# Interface edits in a nanobody designed against a Ralstonia protein

The target was a probable signal peptide protein from Ralstonia.

Target sequence: MKLYAFHRAGRIALIAGSLLAIGQSASSYAAASAPVVPEGYVYRDQLVANASAHCVSIDFKLLSGKTETRHFVDDSYVVLEAKNLGVHYKTANVTFYKSDTQCSGEVLKTKPDVDVSGRFIVFSTSDAS

Starting nanobody, numbered sequentially along the chain: EVQLVESGGGLVQPGGSLRLSCAASGFTFSRFTNIGWVRRAPGKGEELVARIRADGSDTSYADSVKGRFTISADISKNTAYLQMNSLRVEDTAVYYCARVLGGSGLPGVLYLYWGQGTLVTVSS

Computed backbone of the complex, before any changes:
């Protein structure tokens, strides 16, 4: 079991999985062809960690013009593989719901243009306030 | 800013007891919040010794501490605790409190935040 240590304020560690798996999801032997990624877009494996006390919805803006909405219950993390999400714009609209387990019903807050370009996307209680 | 502040460490003889506390700020425990205790001993890697879902509904312990350590949480005080009984020399370590995330159907536990640690020394 391996732990990653980061700076105190941004410490993230995986016990059974690894962030190396995010960077190694596609084998070079598969001749994996990455799509063309225009300026302002990203194509990468990402980890979303939701510790905000609220269900969080991200509206990813895909290169195709479609919106891809993903839901993240409180106290969870999800690996978003690039091959499954696709090329998306570097910012997205983010909605915090009153409920911690359902991204439906009363909305606590909506934030436009949230940066979702990083390998790690972390929501904390300060993001919902 | 998220902070986890551990306290209650110290020097204790084998067979003794200590109670560690972990006060959280910058986030509020909900009933679904998972808090864990991780220890690091000299020459060893990190070991998750206990984890609790803050409502008390789900706990787990490392085999090395089962029956001797008890984790608890008090949502109203935004604090987690580790009661350590029947302490042994091999329990000597720095103990860290961590906000821990588990994914449903996921293979592992993500440590999101952790504190600076509190030293526990078990020695004659």
């Amino acid at each position: 079991m391996k732990l990653y240590a980061f700076h105190r304020a941004g410490r993230i560690a995986l016990i059974a999985g690894s962030l190396l798996a995010i960077g190694q999801s596609a084998s070079s032997y598969a001749a994996a062809s990455a799509p063309v990624v225009p300026e302002g877009y990203v194509y990468r494996d990402q980890l979303v960690a939701n510790a905000s006390a609220h269900c969080v919805s991200i509206d990813f803006k895909l290169l195709s013009g479609k919106t891809e909405t993903r839901h993240f219950v409180d106290d969870s993390y999800v690996v978003l593989e690039a091959k499954n999400l696709g090329v998306h714009y570097k910012t997205a609209n983010v909605t915090f719901y009153k409920s911690d387990t359902q991204c439906s019903g009363e909305v606590l807050k909506t934030k436009p243009d949230v940066d979702v370009s990083g390998r790690f996307i972390v929501f904390s209680t300060s993001d919902a306030s | 800013e998220v902070q986890l502040v551990e306290s209650g460490g110290g020097l204790v003889q084998p067979g003794g007891s200590l109670r560690l506390s972990c006060a959280a700020s910058g986030f509020t425990f909900s009933r679904f919040t998972n808090i864990g205790w991780v220890r690091r001993a000299p020459g060893k890697g990190e070991e998750l010794v206990a984890r609790i879902r803050a409502d008390g509904s789900d706990t787990s312990y490392a085999d090395s501490v089962k029956g001797r350590f008890t984790i608890s949480a008090d949502i109203s005080k935004n604090t987690a605790y580790l009661q350590m009984n029947s302490l042994r020399v091999e329990d000597t370590a720095v103990y860290y409190c961590a906000r821990v995330l588990g994914g449903s159907g996921l293979p592992g536990v993500l440590y999101l935040y952790w504190g600076q640690g509190t030293l526990v020394t078990v020695s004659s």

All structures and binding changes described here were computed from models of the interface, and none was measured.

## Round 1. T33->R

It was T33->R, in the binder's CDR1, that was evaluated first, and the result was predicted to bind about as tightly as the parent sequence. Threonine only grazed target D75, whereas arginine packed against it. Despite the opposite charges, no salt bridge appeared, which may explain why closer contact brought no benefit. The edit was not kept.

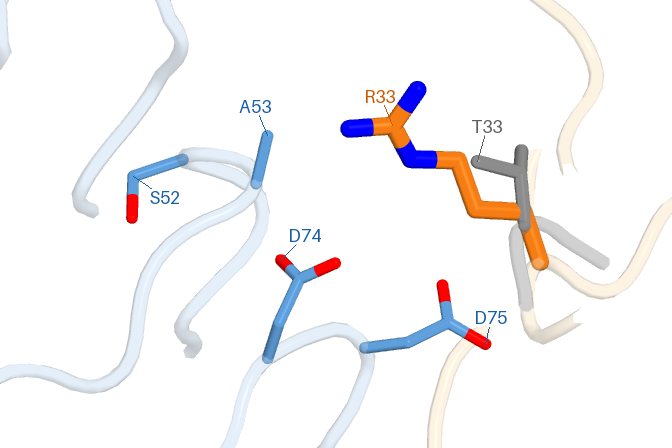
T33->R near target A53, D74 and D75, with the old side chain in gray, the new one in orange and target residues in blue. Dashes in these pictures mark polar contacts in a single prediction; some don't hold up in repeat predictions, and the text doesn't count them.

## Round 2. L112->D

For the L112->D variant, predicted binding deteriorated relative to the parent sequence. This CDR3 leucine had rested against target I12, and with aspartate the binder could not be placed reliably. A short, charged side chain is probably a poor partner for a hydrocarbon surface. Leucine was retained.

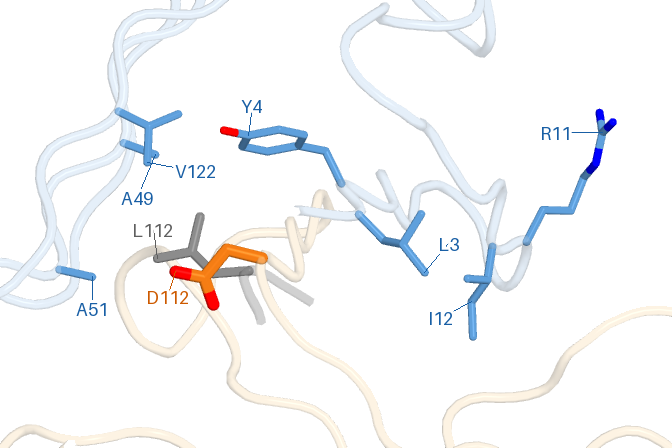
L112->D, shown with target residues including R11, I12 and V122.

## Round 3. L112->F

Introducing L112->F was predicted to lower binding. Phenylalanine preserved the hydrophobic character of the leucine that lay against target I12, yet it gave no dependable binding geometry. Together with round 2, this suggested that the position depended on shape as well as hydrophobicity. The parent sequence was unchanged.

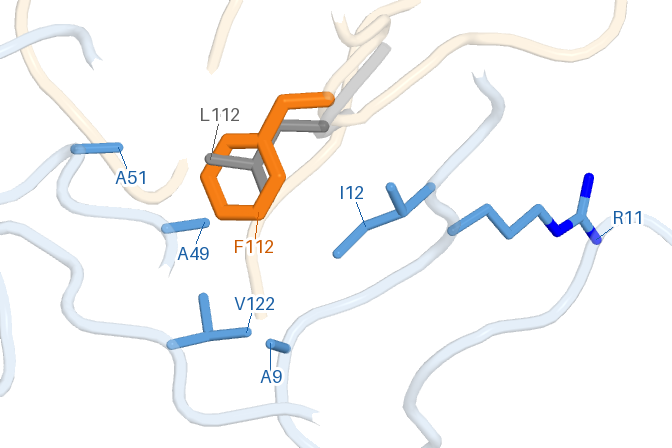
L112->F, shown with target residues including A9, R11 and I12.

## Round 4. Y111->E

The edit evaluated was Y111->E in CDR3, and the modelled binder was about as tight as the parent sequence. Tyrosine had made only marginal contact with target I12. Glutamate packed against target A13 and I15 and formed a main-chain hydrogen bond with A13, while binder N34 lost its backbone hydrogen bond to target D75. The gains and the loss may have offset each other, and the edit was not adopted.

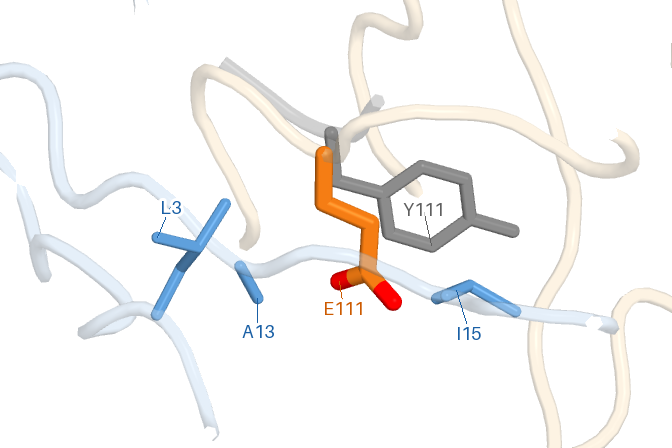
Y111->E, shown with target L3, A13 and I15.

## Round 5. Y111->F + L112->A

For the Y111->F + L112->A variant, computed binding weakened. The CDR3 pair had met target I12, lightly through Y111 and more fully through L112, but the variant's placement was too uncertain to assign contacts. Loss of the leucine's packing would fit rounds 2 and 3, although the effects of the two edits could not be separated. Neither was kept.

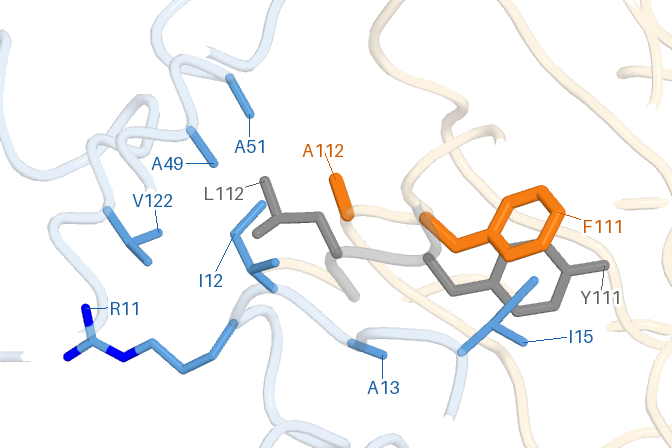
Y111->F + L112->A, shown with target residues including I12, A13 and I15.

## Round 6. D55->G + V109->G

Introducing D55->G + V109->G left predicted binding essentially intact. Binder position 55, in CDR2, had no consistent target contact before or after. In CDR3, V109 had brushed target A16 and Y77, and glycine still brushed Y77. Binder G102 gained a main-chain hydrogen bond with target D75, while binder N34 and G108 lost their backbone bonds to target D75 and Y77, respectively. Neither removed side chain appeared essential, and the parent sequence stood.

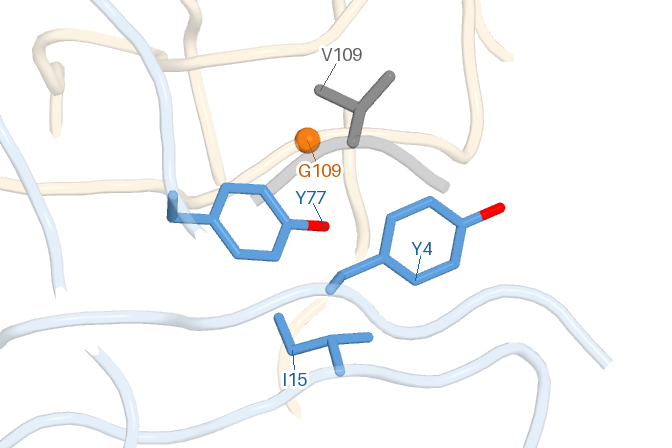
V109->G, shown with target Y4, I15 and Y77.

## Round 7. Y111->M

It was Y111->M that was evaluated next, and the result was predicted to bind more tightly than the parent sequence. Where tyrosine had skimmed target I12, methionine packed against target A5, and the binder's framework residue W114 gained contact with target H7. The backbone hydrogen bond from binder N34 to target D75 was lost. A flexible, nonpolar chain may have suited this surface better than either tyrosine or glutamate. The edit was carried forward.

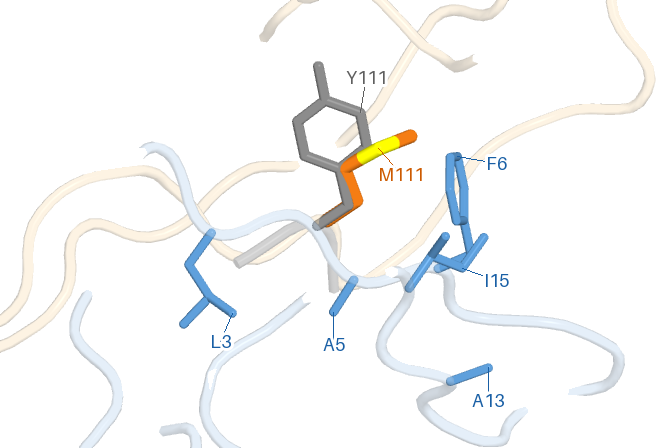
Y111->M, shown with target residues including A5, F6 and I15.

## Round 8. R99->W

For the R99->W variant, modelled binding fell below that of the new parent sequence. The CDR3 arginine had formed a salt bridge with target D75, whereas tryptophan lay against target A51. Binder V38 and M111 also picked up contacts with target L3. The added nonpolar packing apparently could not replace the charge pair, so arginine stayed.

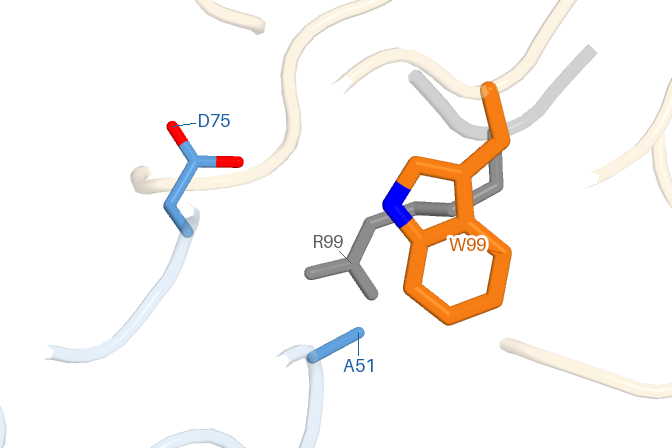
R99->W, shown with target A51 and D75.

## Round 9. S30->R

Introducing S30->R was predicted to raise binding. The CDR1 serine had no persistent contact, but arginine reached target A53, and binder E46 gained packing against target I15. Arginine's long aliphatic stem can cover a small nonpolar residue that serine cannot reach. Since it formed no salt bridge, length was a more evident explanation than charge. The edit joined Y111->M in the parent sequence.

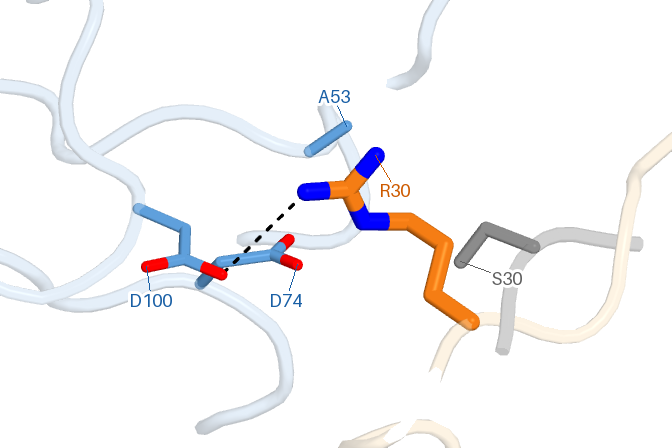
S30->R, shown with target A53, D74 and D100.

## Round 10. R99->Y

The edit evaluated was R99->Y, and the computed binder was looser than the parent sequence. Tyrosine packed against target A51 and D75 and replaced the salt bridge to D75 with a hydrogen bond. Binder L101 gained contact with target Y77, but binder N34 lost a hydrogen bond to D75 present in the current parent model. As with tryptophan, a neutral ring seemed an inadequate substitute for a positive charge, and the edit was discarded.

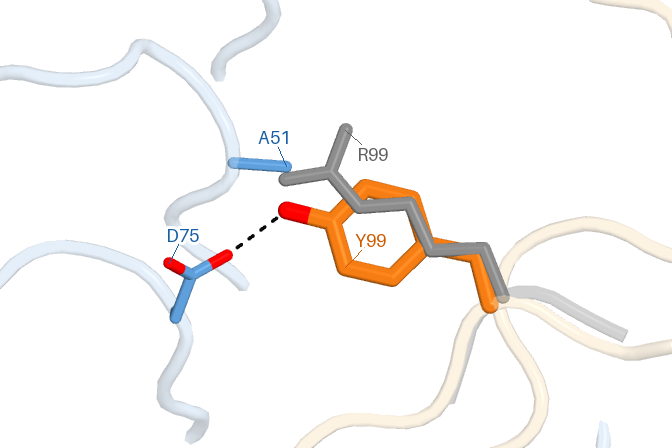
R99->Y, shown with target A51 and D75.

## Round 11. L101->W

For the L101->W variant, predicted binding deteriorated sharply. The CDR3 leucine had nestled against target A49, D75 and S76, and with tryptophan no trustworthy arrangement of the complex emerged. The indole ring may have been too large for the site, though there were no reliable contacts to confirm this. Leucine was retained.

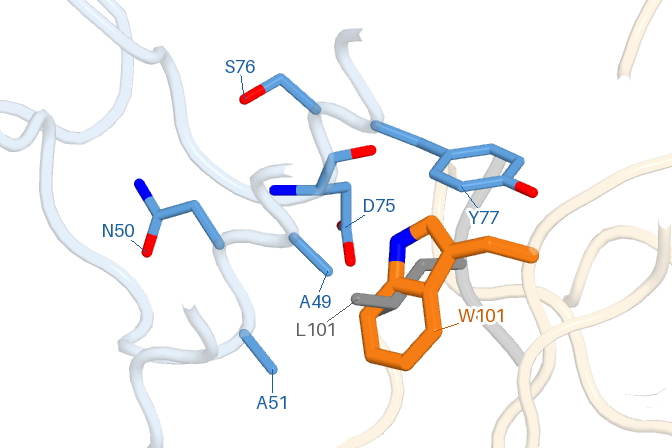
L101->W, shown with target residues including A49, D75 and S76.

## Round 12. L110->W

Introducing L110->W lowered modelled binding. The CDR3 leucine had contacted target Y4, L47 and Y77. Tryptophan kept these partners and added target A5, F6, I12, L20 and F120, while binder F32 and V109 gained packing against target T101 and M1, respectively.

However, binder N34 lost its hydrogen bond to target D75, binder L101 left target S76, and binder G102 lost its main-chain bond with target Y77. The large ring seemed to gain its contacts at the expense of more valuable ones, and it was not kept.

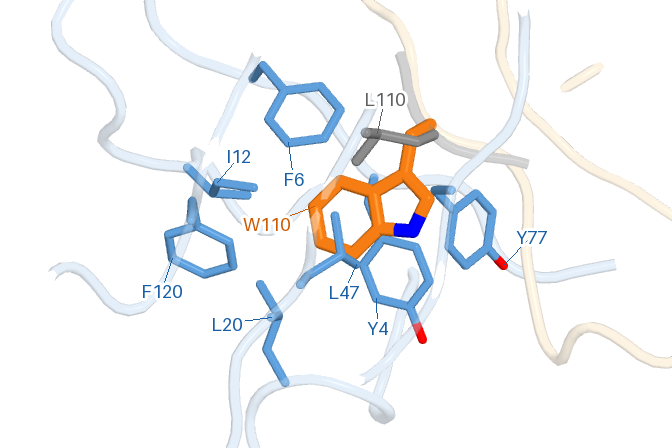
L110->W, shown with target residues including Y4, L47, Y77 and F120.

## Round 13. L101->V

It was L101->V that was evaluated here, and the result was predicted to be a far looser binder than the parent sequence. Valine still met target D75 and S76 but touched A51 instead of A49, and the binder shifted. Binder R99 exchanged its salt bridge with target D75 for a hydrogen bond to the backbone of target A51, and binder G102 and S104 lost their main-chain bonds with target Y77. Leucine's extra length probably helped hold the loop in register. The edit was rejected.

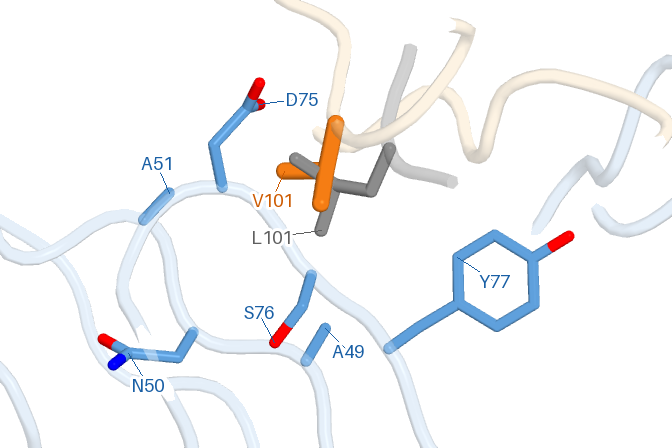
L101->V, shown with target residues including A49, A51, D75 and S76.

## Round 14. G102->F + L106->I

For the G102->F + L106->I variant, predicted binding improved. Both CDR3 positions kept their partners: residue 102 its main-chain hydrogen bond with target Y77, and residue 106 its packing against target Y77 and V79. The contacts therefore did not explain the gain. Replacing glycine or adding a beta-branched residue can stiffen a loop, but neither edit was tested alone. Both entered the parent sequence.

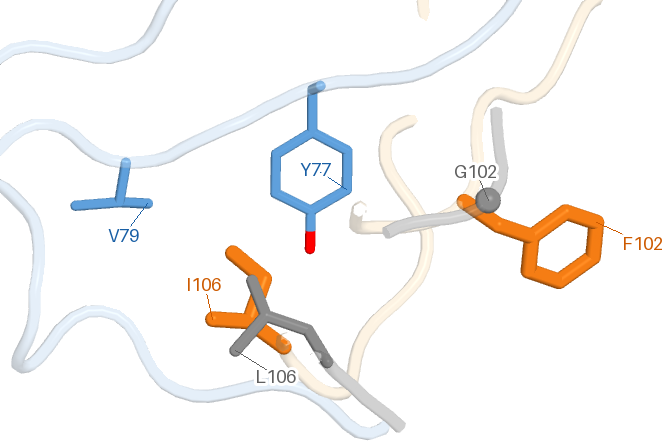
G102->F + L106->I, shown with target Y77 and V79.

## Round 15. L110->H

Introducing L110->H was predicted to lower binding severely. In the current parent sequence, leucine lay against target I12 and Y77, whereas the histidine variant had no well-defined placement. A polar ring probably suited this hydrophobic patch poorly, and the earlier tryptophan result suggested that size and shape mattered too. Leucine remained.

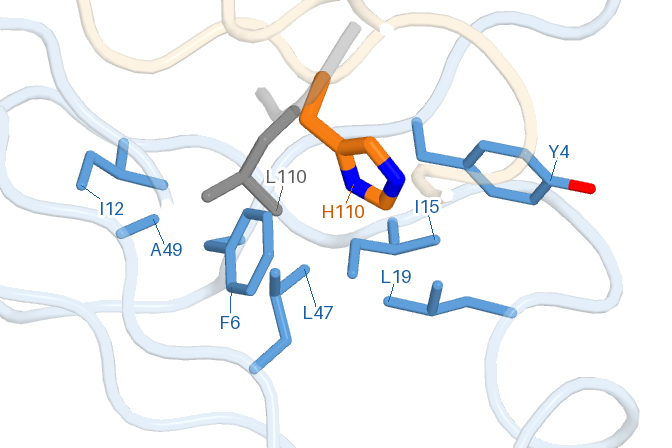
L110->H, shown with target residues including Y4, I12 and L47.

## Round 16. F32->Y

The edit evaluated was F32->Y in CDR1, and the variant was expected to bind about as tightly as the parent sequence. By this stage phenylalanine only grazed target D75, and tyrosine made similarly faint contact with target D75 and D100. The added hydroxyl formed no hydrogen bond with either carboxylate, consistent with the neutral outcome. The edit was not adopted.

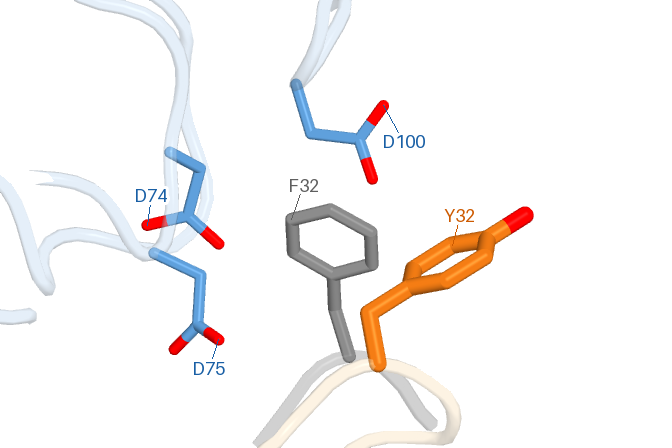
F32->Y, shown with target D74, D75 and D100.

## Round 17. L101->F

For the L101->F variant, computed binding deteriorated greatly. Phenylalanine kept target D75 and S76 as partners but traded A49 for A51 and Y77, and binder E46 gained contact with target L3. Binder N34 lost its hydrogen bond to target D75, and binder F102 its main-chain bond with target Y77. With smaller and larger hydrophobic replacements both faring badly, the site appeared to select for leucine's shape. The edit was discarded.

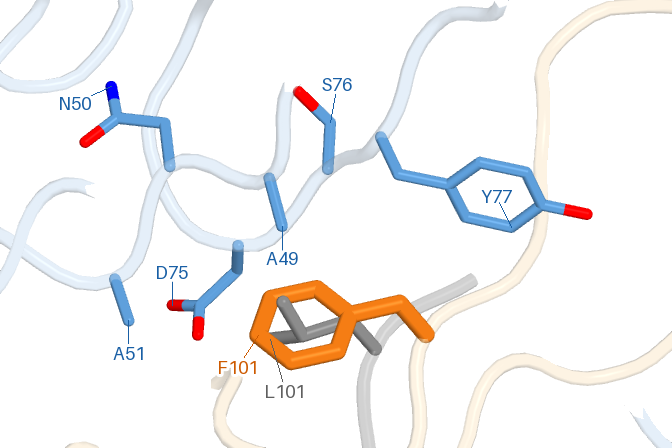
L101->F, shown with target residues including A49, A51, D75 and Y77.

## The final design

The best design carried S30->R + G102->F + L106->I + Y111->M. It was predicted to bind far better than the starting nanobody, and its interface was modelled with moderate confidence.

Final sequence: EVQLVESGGGLVQPGGSLRLSCAASGFTFRRFTNIGWVRRAPGKGEELVARIRADGSDTSYADSVKGRFTISADISKNTAYLQMNSLRVEDTAVYYCARVLFGSGIPGVLMLYWGQGTLVTVSS

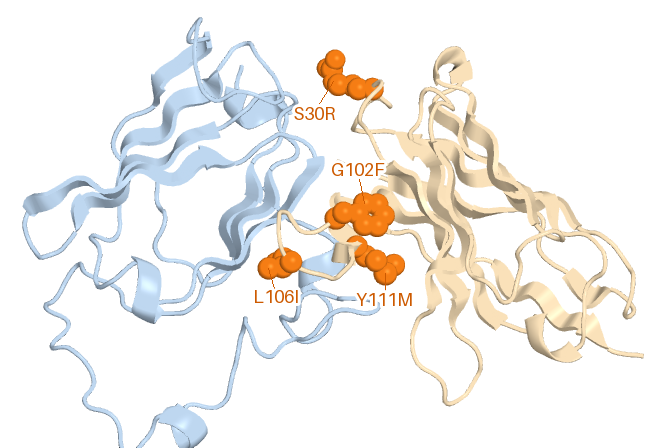
The whole final complex, with the target in pale blue, the binder in pale orange and the side chains that differ from the start as orange spheres.

## What the target wanted from a binder

The predictions favored a CDR3 aligned with the target strand running from D75 to V79. Binder R99 supplied a positive charge for target D75, supported by a hydrogen bond from binder N34. The main chain of binder F102 and S104 paired with target Y77, and binder I106 offered an aliphatic surface to target Y77 and V79. The benefit of F102 and I106 was predicted only as a pair.

Leucine was favored over every replacement tried at three binder positions: 101, against target A49, D75 and S76; 110, against target I12 and Y77; and 112, against target I12 initially and F6 in the final model. Nearby, the models preferred flexible, nonpolar methionine at binder position 111, which finally lay against target I15, while binder W114 covered target A5. A long side chain, arginine, at binder position 30 extended the interface to target A53. The edits tried at binder positions 32, 33, 55 and 109 made little difference.

The predictions argued against neutral aromatics at binder position 99, against rings at 101, 110 or 112, and against shortening 101 or placing aspartate at 112. Overall, they favored well-fitted aliphatic side chains over greater bulk, with the salt bridge to target D75 and the backbone pairing with target Y77 preserved.